# A nanobody against Vibrio cholerae oxaloacetate decarboxylase

The target is oxaloacetate decarboxylase from Vibrio cholerae, and the sequence used may represent just one domain. The binder is a 123-residue nanobody. All structures and binding effects described here come from computation, not from measurement.

Target sequence: MKVDGVVYDVEVGSQGQLTSVVPAGQKAAPKLAVATPTQGAEAVAAPLAGTIFKIQVEQGDEVAEGDVLIVLEAMKMETEIRAARSGVIQELHVKEGDSVRVGASLLSLA

Starting nanobody: QVQLVESGGGLVQAGGSLRLSCTASGRTSDIRQMAWFRQAPGKERDRVSAIDFILDDIWYHDSVKGRFTISRDNAKNTVYLQMNSLKPEDTAVYYCAARLLRSDGYSGARFYWGQGTQVTVSS

The two are predicted to dock like this:
């Protein structure tokens, strides 16, 4: 069952309050009642709307400032999304072919 | 495994030039990116320049743009860092780094590191 309001799916550990990080274009995911900050993690957001053309990294990859992480296609142009600092890829929030809006979280970096 | 050996470091006066070399051995056909990092005493290791062989992308940190040039040998086993107009602030241990392709075409998970070469710029 997939219900993204505060409708709990089966009560097998569903949780209520959110401080949620939600990628643009997704419904709010249910989150724990307690915020669980990831120390040092930083979301990398889409600077413009478009389609994910190519993803150059995966979870666990070590990256450095300037590395191309994702290539976004918008208006027939490719935009390289680069790392602003060194770190390790924590989560990917998108797949190649996804449409994203301005500000959508593409991945997190710690 | 990939092994990286840097050379070309040394002592040079401010305003001078050095050319660093990094030669890779081992699984060199799998190298996707080679890069130069540097670390001054008491500072973090920062990326200075990189060349991505798949994207044909060259990157420079702002502090070295216009002064440093990264290049490679046609054989793809050696990269160079030509460092011109050197300043005392460029004094650091310079490390070569490489990232390998995964079998599925994505970047490798980690950098492989050389042991570093000291560059000292005297005033």
């Amino acid at each position: 069952m997939k219900v993204d309001g505060v409708v709990y799916d089966v009560e097998v550990g569903s949780q209520g309050q959110l401080t949620s990080v939600v990628p643009a274009g997704q419904k709010a995911a249910p989150k724990l009642a307690v915020a669980t900050p990831t120390q040092g993690a930083e979301a990398v957001a889409a600077p413009l709307a478009g389609t994910i053309f190519k993803i150059q990294v995966e979870q666990g990859d070590e990256v450095a400032e300037g590395d191309v992480l994702i290539v976004l296609e918008a208006m027939k142009m490719e935009t390289e999304i680069r790392a602003a600092r060194s770190g390790v890829i924590q989560e990917l929030h998108v797949k190649e072919g996804d449409s994203v809006r301005v500000g959508a979280s593409l991945l997190s970096l710690a | 495994q990939v092994q990286l050996v840097e050379s070309g470091g040394g002592l040079v006066q401010a305003g001078g030039s050095l050319r660093l070399s990094c030669t890779a051995s081992g699984r060199t056909s799998d190298i996707r990116q080679m890069a130069w990092f540097r670390q001054a005493p008491g500072k973090e290791r920062d990326r200075v320049s990189a060349i991505d062989f798949i994207l044909d992308d060259i990157w420079y940190h702002d502090s070295v743009k216009g002064r440093f040039t990264i290049s490679r040998d046609n054989a793809k086993n050696t990269v160079y860092l030509q460092m011109n107009s050197l300043k005392p602030e460029d004094t650091a241990v310079y490390y070569c780094a490489a990232r390998l392709l995964r079998s599925d075409g994505y970047s490798g998970a980690r950098f492989y590191w050389g042991q570093g070469t000291q560059v000292t710029v005297s005033s």

Residues are numbered sequentially along each chain, not by an antibody scheme. The nanobody sits on an acidic stretch of strand and loop running from target Gln56 to Val68. In its CDR3, Arg99 forms a salt bridge with target Asp67, and Arg102 pairs with Glu58 and Asp61. Nanobody Ala109 makes a main-chain hydrogen bond with target Glu62, and Phe111 lies against Glu62 and Ala64.

From the framework, Phe37 and Arg47 meet target Ala64, and Arg47 also pairs with Asp67. CDR1 hydrogen-bonds to target Gln56 and Asp67. In CDR2, Leu55 and Trp59 supply nonpolar surface, while Asp57 pairs with target Arg82 close to the like-charged Glu80.

Each step alters the template, meaning the best design so far, and is judged against it.

## 1. Tyr106→Asp

Nanobody Tyr106, in CDR3, has no lasting contact with the target. Replacing it with aspartate is computed to be strongly favorable, and the variant becomes the template. Asp106 makes no lasting contact either, although nanobody Arg110 now rests against target Glu62. The contacts do little to explain so large a gain; the change may act indirectly, through the shape of the loop.

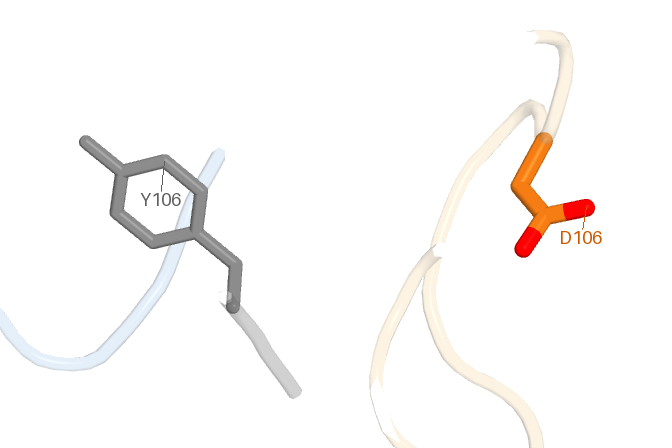
Tyr106→Asp with the old binder overlaid on the new pose, the old side chain gray and the new one orange; target residues, blue in these close-ups, are too distant to appear. Dashes in these pictures mark polar contacts in a single prediction; the description keeps to bonds found in a majority of the models.

## 2. Trp59→Arg

The ring of nanobody Trp59 covers target Glu65 and Gly66. The arginine variant underperforms badly in silico and is discarded. It cannot be placed reliably on the target. Glycine leaves the backbone exposed to a flat ring, and a flexible, charged chain is probably a poor substitute, particularly with target Arg82 nearby.

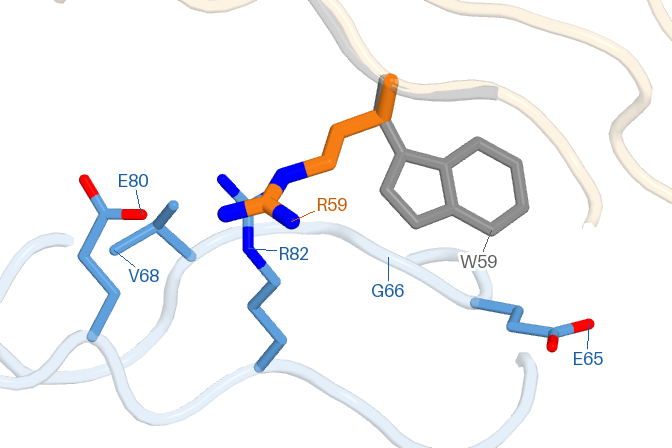
Trp59→Arg overlaid on the template's pose, with target Glu65, Gly66, Val68, Glu80 and Arg82.

## 3. Ser107→Asp

Nanobody Ser107 only grazes target Gln59 and Gly60. Aspartate is computed to be about neutral, so the template stands. The new residue is equally peripheral, which may be why its charge costs nothing evident.

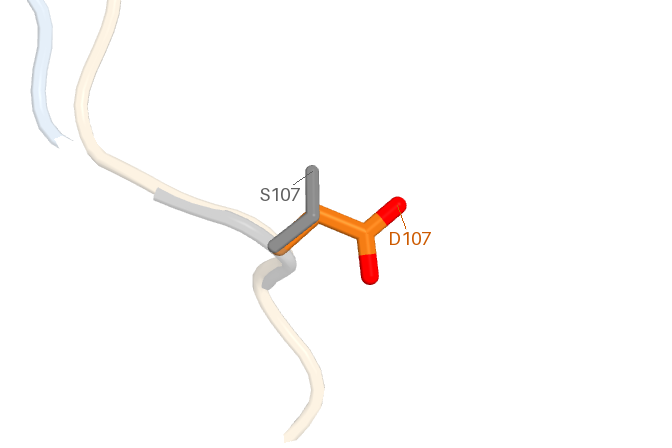
Ser107→Asp, with no target residue near enough to draw.

## 4. Arg99→Asn

Besides its salt bridge with target Asp67, nanobody Arg99 donates a hydrogen bond to the backbone of Glu62. Asparagine is computed to be highly unfavorable, and arginine stays. No dependable binding pose emerges. Asparagine can donate hydrogen bonds, but it is short and uncharged, and likely cannot link these target groups.

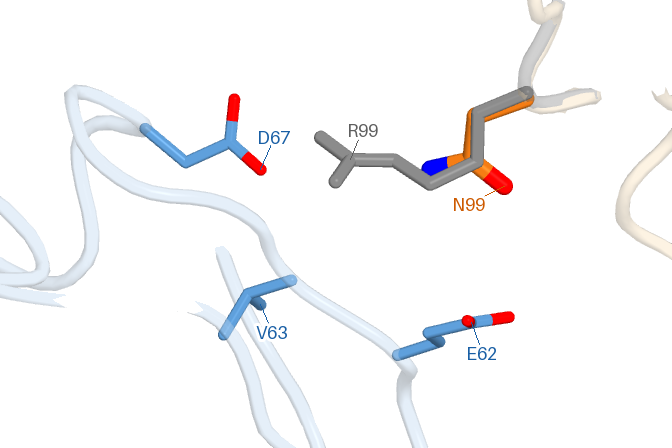
Arg99→Asn overlaid on the template's pose, with target Glu62, Val63 and Asp67.

## 5. Leu55→Ile + Ser107→Pro

Nanobody Leu55 leans on target Gln56 and Val68, while Ser107 skims Gln59 and Gly60. Together the changes outperform the template in silico, and both are carried forward. Ile55 keeps only the Val68 contact, and Pro107 remains marginal. Branched isoleucine and cyclic proline could each stiffen a loop, but the contacts show no clear gain, and this step cannot apportion the credit.

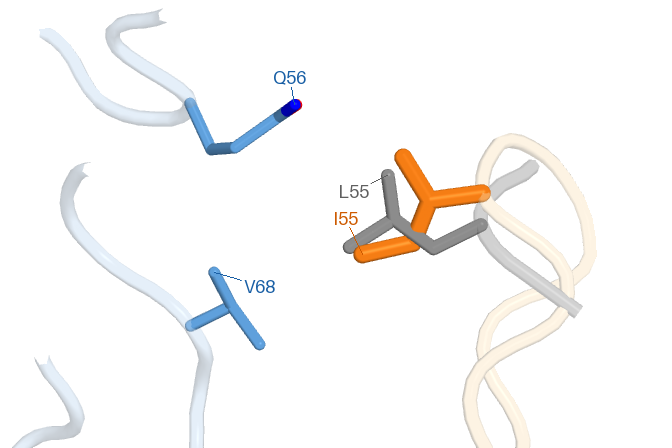
Leu55→Ile, with target Gln56 and Val68.

## 6. Pro107→Asp

Nanobody Pro107 just brushes target Gln59 and Gly60. With aspartate, the design performs about the same in silico, and proline is retained. The contact stays faint, suggesting that the loop does not depend on proline's rigidity.

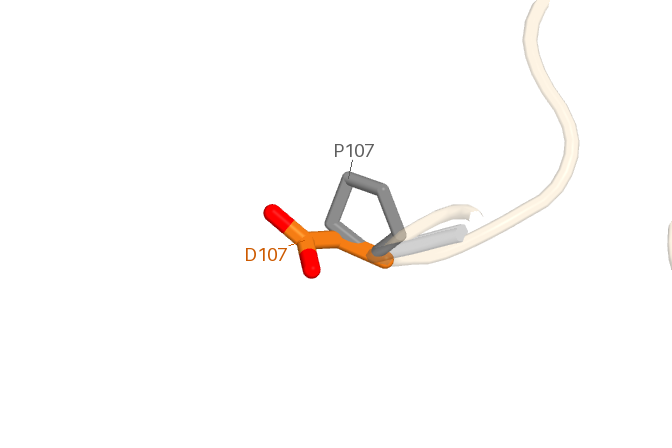
Pro107→Asp, with no target residue in drawing range.

## 7. Trp59→Tyr + Ala109→Glu

Nanobody Trp59 lies over target Glu65 and Gly66. Ala109 fits against target Asp61 and uses its backbone to hydrogen-bond with Asp61 and Glu62. The pair is computed to be markedly unfavorable, and neither change is kept.

Tyr59 and Glu109 preserve those contacts, but Glu109 brings a negative charge close to Asp61, and nanobody Arg99 loses its bond to the Glu62 backbone. Crowding and repulsion at 109 are plausible causes, though the smaller ring at 59 may contribute.

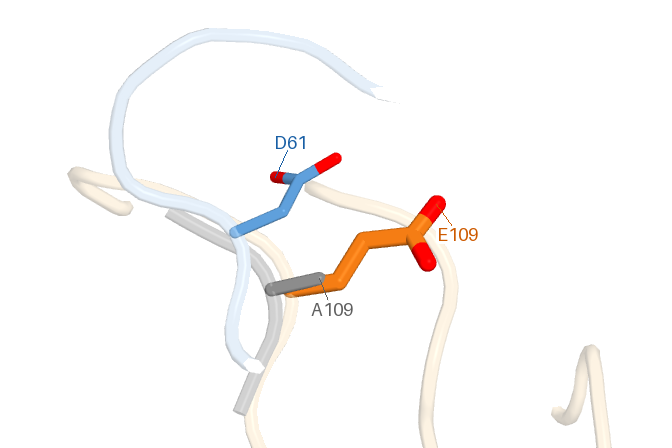
Ala109→Glu with the old binder overlaid on the new pose, beside target Asp61.

## 8. Ile55→Val + Pro107→Ile

Nanobody Ile55 contacts target Val68, and Pro107 lies at the fringe, by Gln59 and Gly60. This variant underperforms by a wide margin in silico and is dropped. Its placement on the target is uncertain. Valine may be too short to reach Val68 well, or isoleucine may disturb CDR3; the effects cannot be separated.

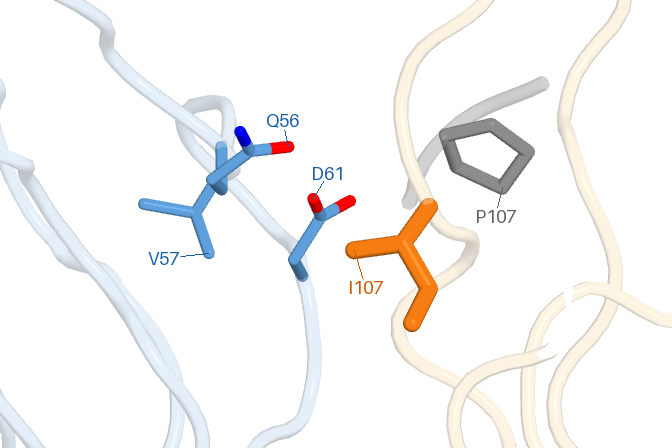
Pro107→Ile overlaid on the template's pose, with target Gln56, Val57 and Asp61.

## 9. Phe111→Tyr

In the template, nanobody Phe111 nestles against target Glu62, Val63 and Ala64, and its backbone hydrogen-bonds to Glu62. Adding a hydroxyl is computed to be strongly unfavorable, so phenylalanine remains.

Tyr111 retains only a glancing contact with Ala64. Elsewhere, nanobody Phe37 leaves Ala64, Arg102 loses a hydrogen bond to the Gln59 backbone, and Ala109 loses its bond to Asp61. Such widespread loss suggests a snug site with no room for the polar extension.

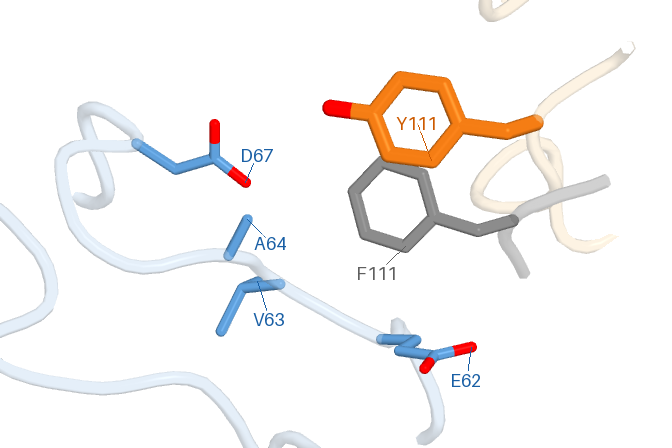
Phe111→Tyr, with target Glu62, Val63, Ala64 and Asp67.

## 10. Ala109→Asn

Nanobody Ala109 sits against target Asp61, with main-chain hydrogen bonds to Asp61 and Glu62. In silico, the asparagine variant underperforms severely, and the template is unchanged.

Asn109 still touches Asp61 and bonds to Glu62, but trades the Asp61 hydrogen bond for one to the Gly60 backbone. Nanobody Arg102 loses its bond to Gln59, and Phe111 parts from Val63. Since asparagine is neutral, size alone may be enough to disturb this close backbone approach, an interpretation that also fits Glu109.

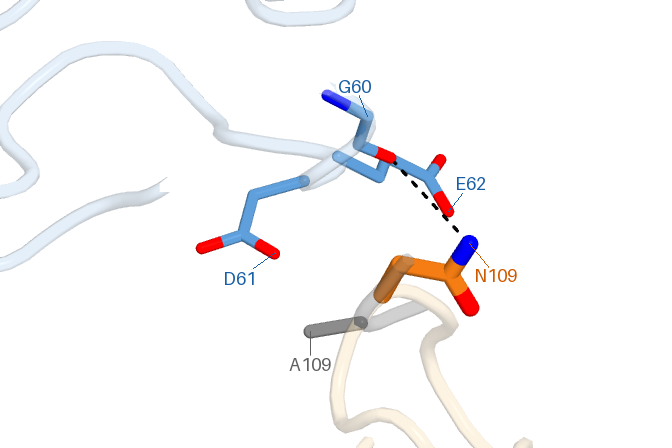
Ala109→Asn, with target Gly60, Asp61 and Glu62.

## 11. Arg99→Ile

Nanobody Arg99 links target Asp67 and the Glu62 backbone. Isoleucine is computed to be very unfavorable and is not adopted. The model yields no trustworthy pose. A hydrocarbon side chain offers neither charge nor hydrogen bonds, and presumably leaves these target oxygens unsatisfied.

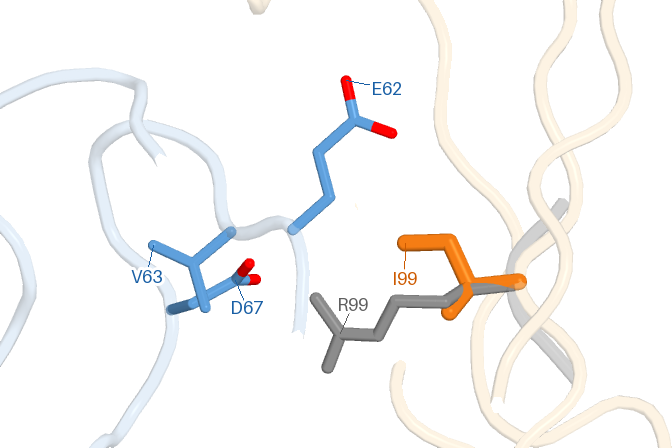
Arg99→Ile overlaid on the template's pose, with target Glu62, Val63 and Asp67.

## 12. Arg99→Lys

The same nanobody arginine, engaged with target Asp67 and the Glu62 backbone, is now exchanged for lysine. The variant outperforms the template in silico and replaces it. Lys99 keeps both the salt bridge and the hydrogen bond. Taken with asparagine and isoleucine, this points to a need for a long, positive side chain. Lysine's compact tip may fit better, though the contacts themselves do not explain its advantage.

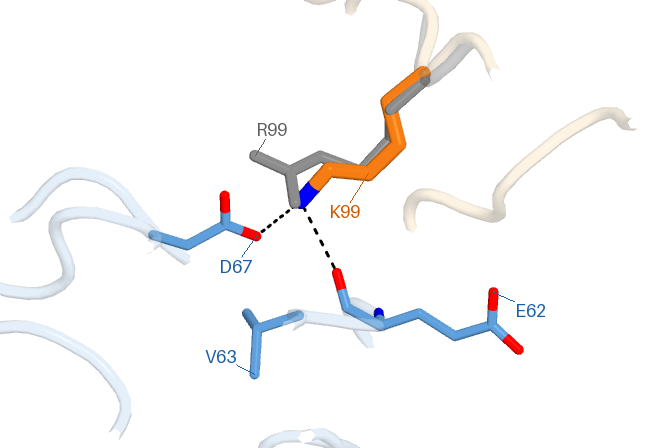
Arg99→Lys, with target Glu62, Val63 and Asp67.

## 13. Arg32→Lys + Pro107→Ser

Nanobody Arg32, in CDR1, hydrogen-bonds to target Gln56, while Pro107 scarcely reaches Gln59 and Gly60. The combination is computed to make little difference and is not carried forward. Lys32 has no persistent target contact, and Ser107 remains at the edge. Either both changes are minor or their effects cancel.

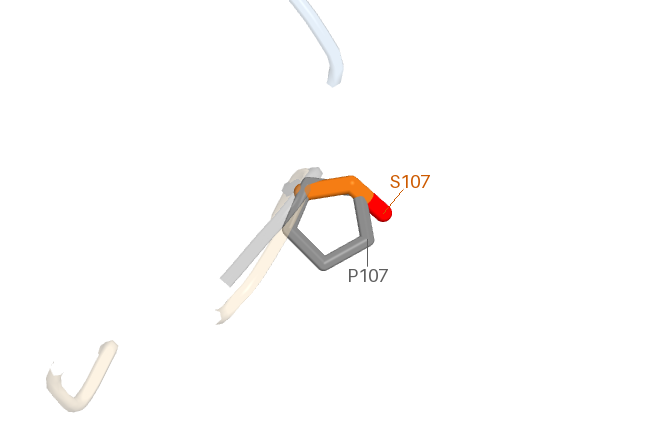
Pro107→Ser, with no target residue close enough to show.

## 14. Arg32→Lys

Here nanobody Arg32, the partner of target Gln56, is changed alone. The variant performs on a par with the template in silico, and arginine is kept. The hydrogen bond again disappears, so it seems dispensable, perhaps because water readily replaces it. Comparison with step 13 suggests that serine and proline are roughly interchangeable at 107.

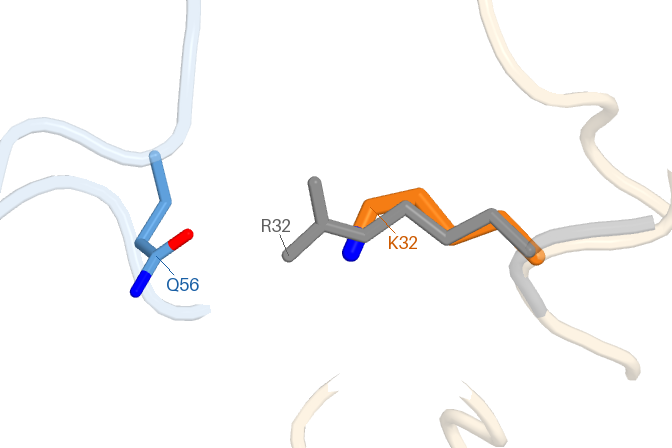
Arg32→Lys, with target Gln56.

## 15. Phe111→Leu

The ring of nanobody Phe111 spans target Glu62, Val63 and Ala64. Leucine is computed to be sharply unfavorable and is set aside. Leu111 keeps the contact and backbone hydrogen bond with Glu62 but no longer reaches Val63 or Ala64, and nanobody Arg110 loses its contact with Glu62. Hydrophobicity alone appears insufficient without the ring's length and flat shape.

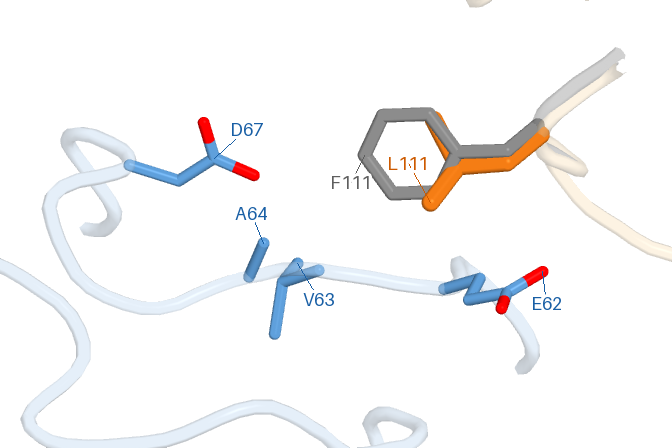
Phe111→Leu, with target Glu62, Val63, Ala64 and Asp67.

## 16. Phe111→Ser

Nanobody Phe111, lying along target Glu62 to Ala64, is replaced by small, polar serine. The result greatly underperforms in silico, and the template holds. No reliable pose is found. Removing the ring probably leaves a gap in the interface, consistent with the close fit inferred from tyrosine and leucine.

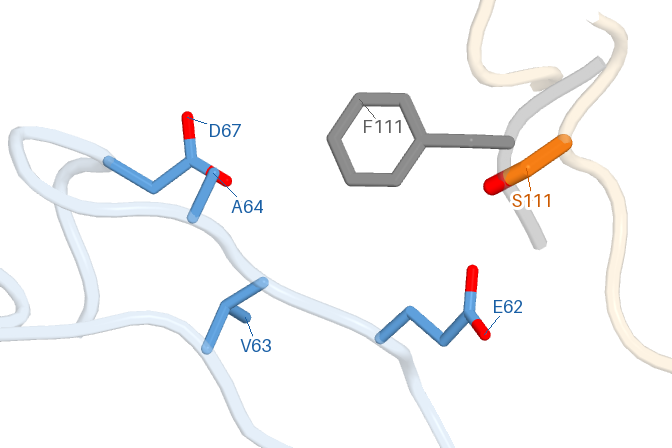
Phe111→Ser overlaid on the template's pose, with target Glu62, Val63, Ala64 and Asp67.

## The resulting design and what the target favors

The best design is the template from step 12, carrying Leu55→Ile + Arg99→Lys + Tyr106→Asp + Ser107→Pro. It is computed to be far more favorable than the start, with a confidently modelled interface.

Final nanobody: QVQLVESGGGLVQAGGSLRLSCTASGRTSDIRQMAWFRQAPGKERDRVSAIDFIIDDIWYHDSVKGRFTISRDNAKNTVYLQMNSLKPEDTAVYYCAAKLLRSDGDPGARFYWGQGTQVTVSS

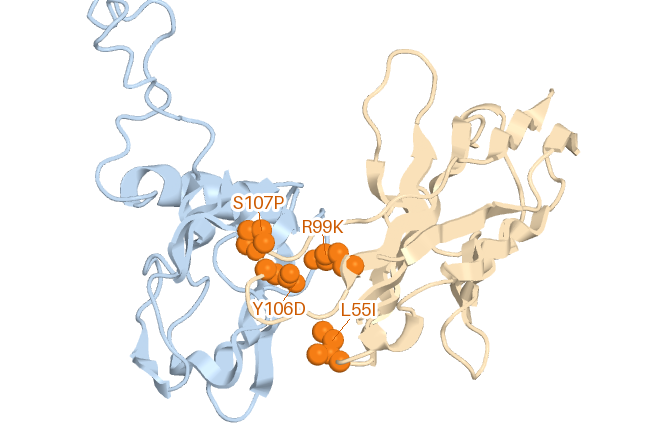
The whole final complex, with the target pale blue, the binder pale orange and side chains that differ from the start as orange spheres.

The predictions favor a binder whose CDR3 lies closely along target Gly60 to Ala64. Nanobody position 99 calls for a long cation, preferably lysine, to join target Asp67 and the Glu62 backbone. Position 109 is best left as small alanine, and 111 as phenylalanine, reaching across target Val63 and Ala64. Nanobody Arg47 and Arg102 also pair with target acids, but their importance is untested.

In CDR2, the predictions favor keeping Trp59 over target Glu65 and Gly66, and Ile55 against Val68, although the latter was never changed alone. Aspartate is much preferred to tyrosine at nanobody position 106, despite making no steady contact. Position 32 accepts lysine, and 107 accepts serine, proline or aspartate.

The changes to avoid, by these predictions, are short or uncharged residues at 99, larger residues at 109, arginine at 59, and tyrosine, leucine or serine at 111. Acidic as this surface is, it appears to reward positive charge that is precisely placed, together with a close fit against its backbone.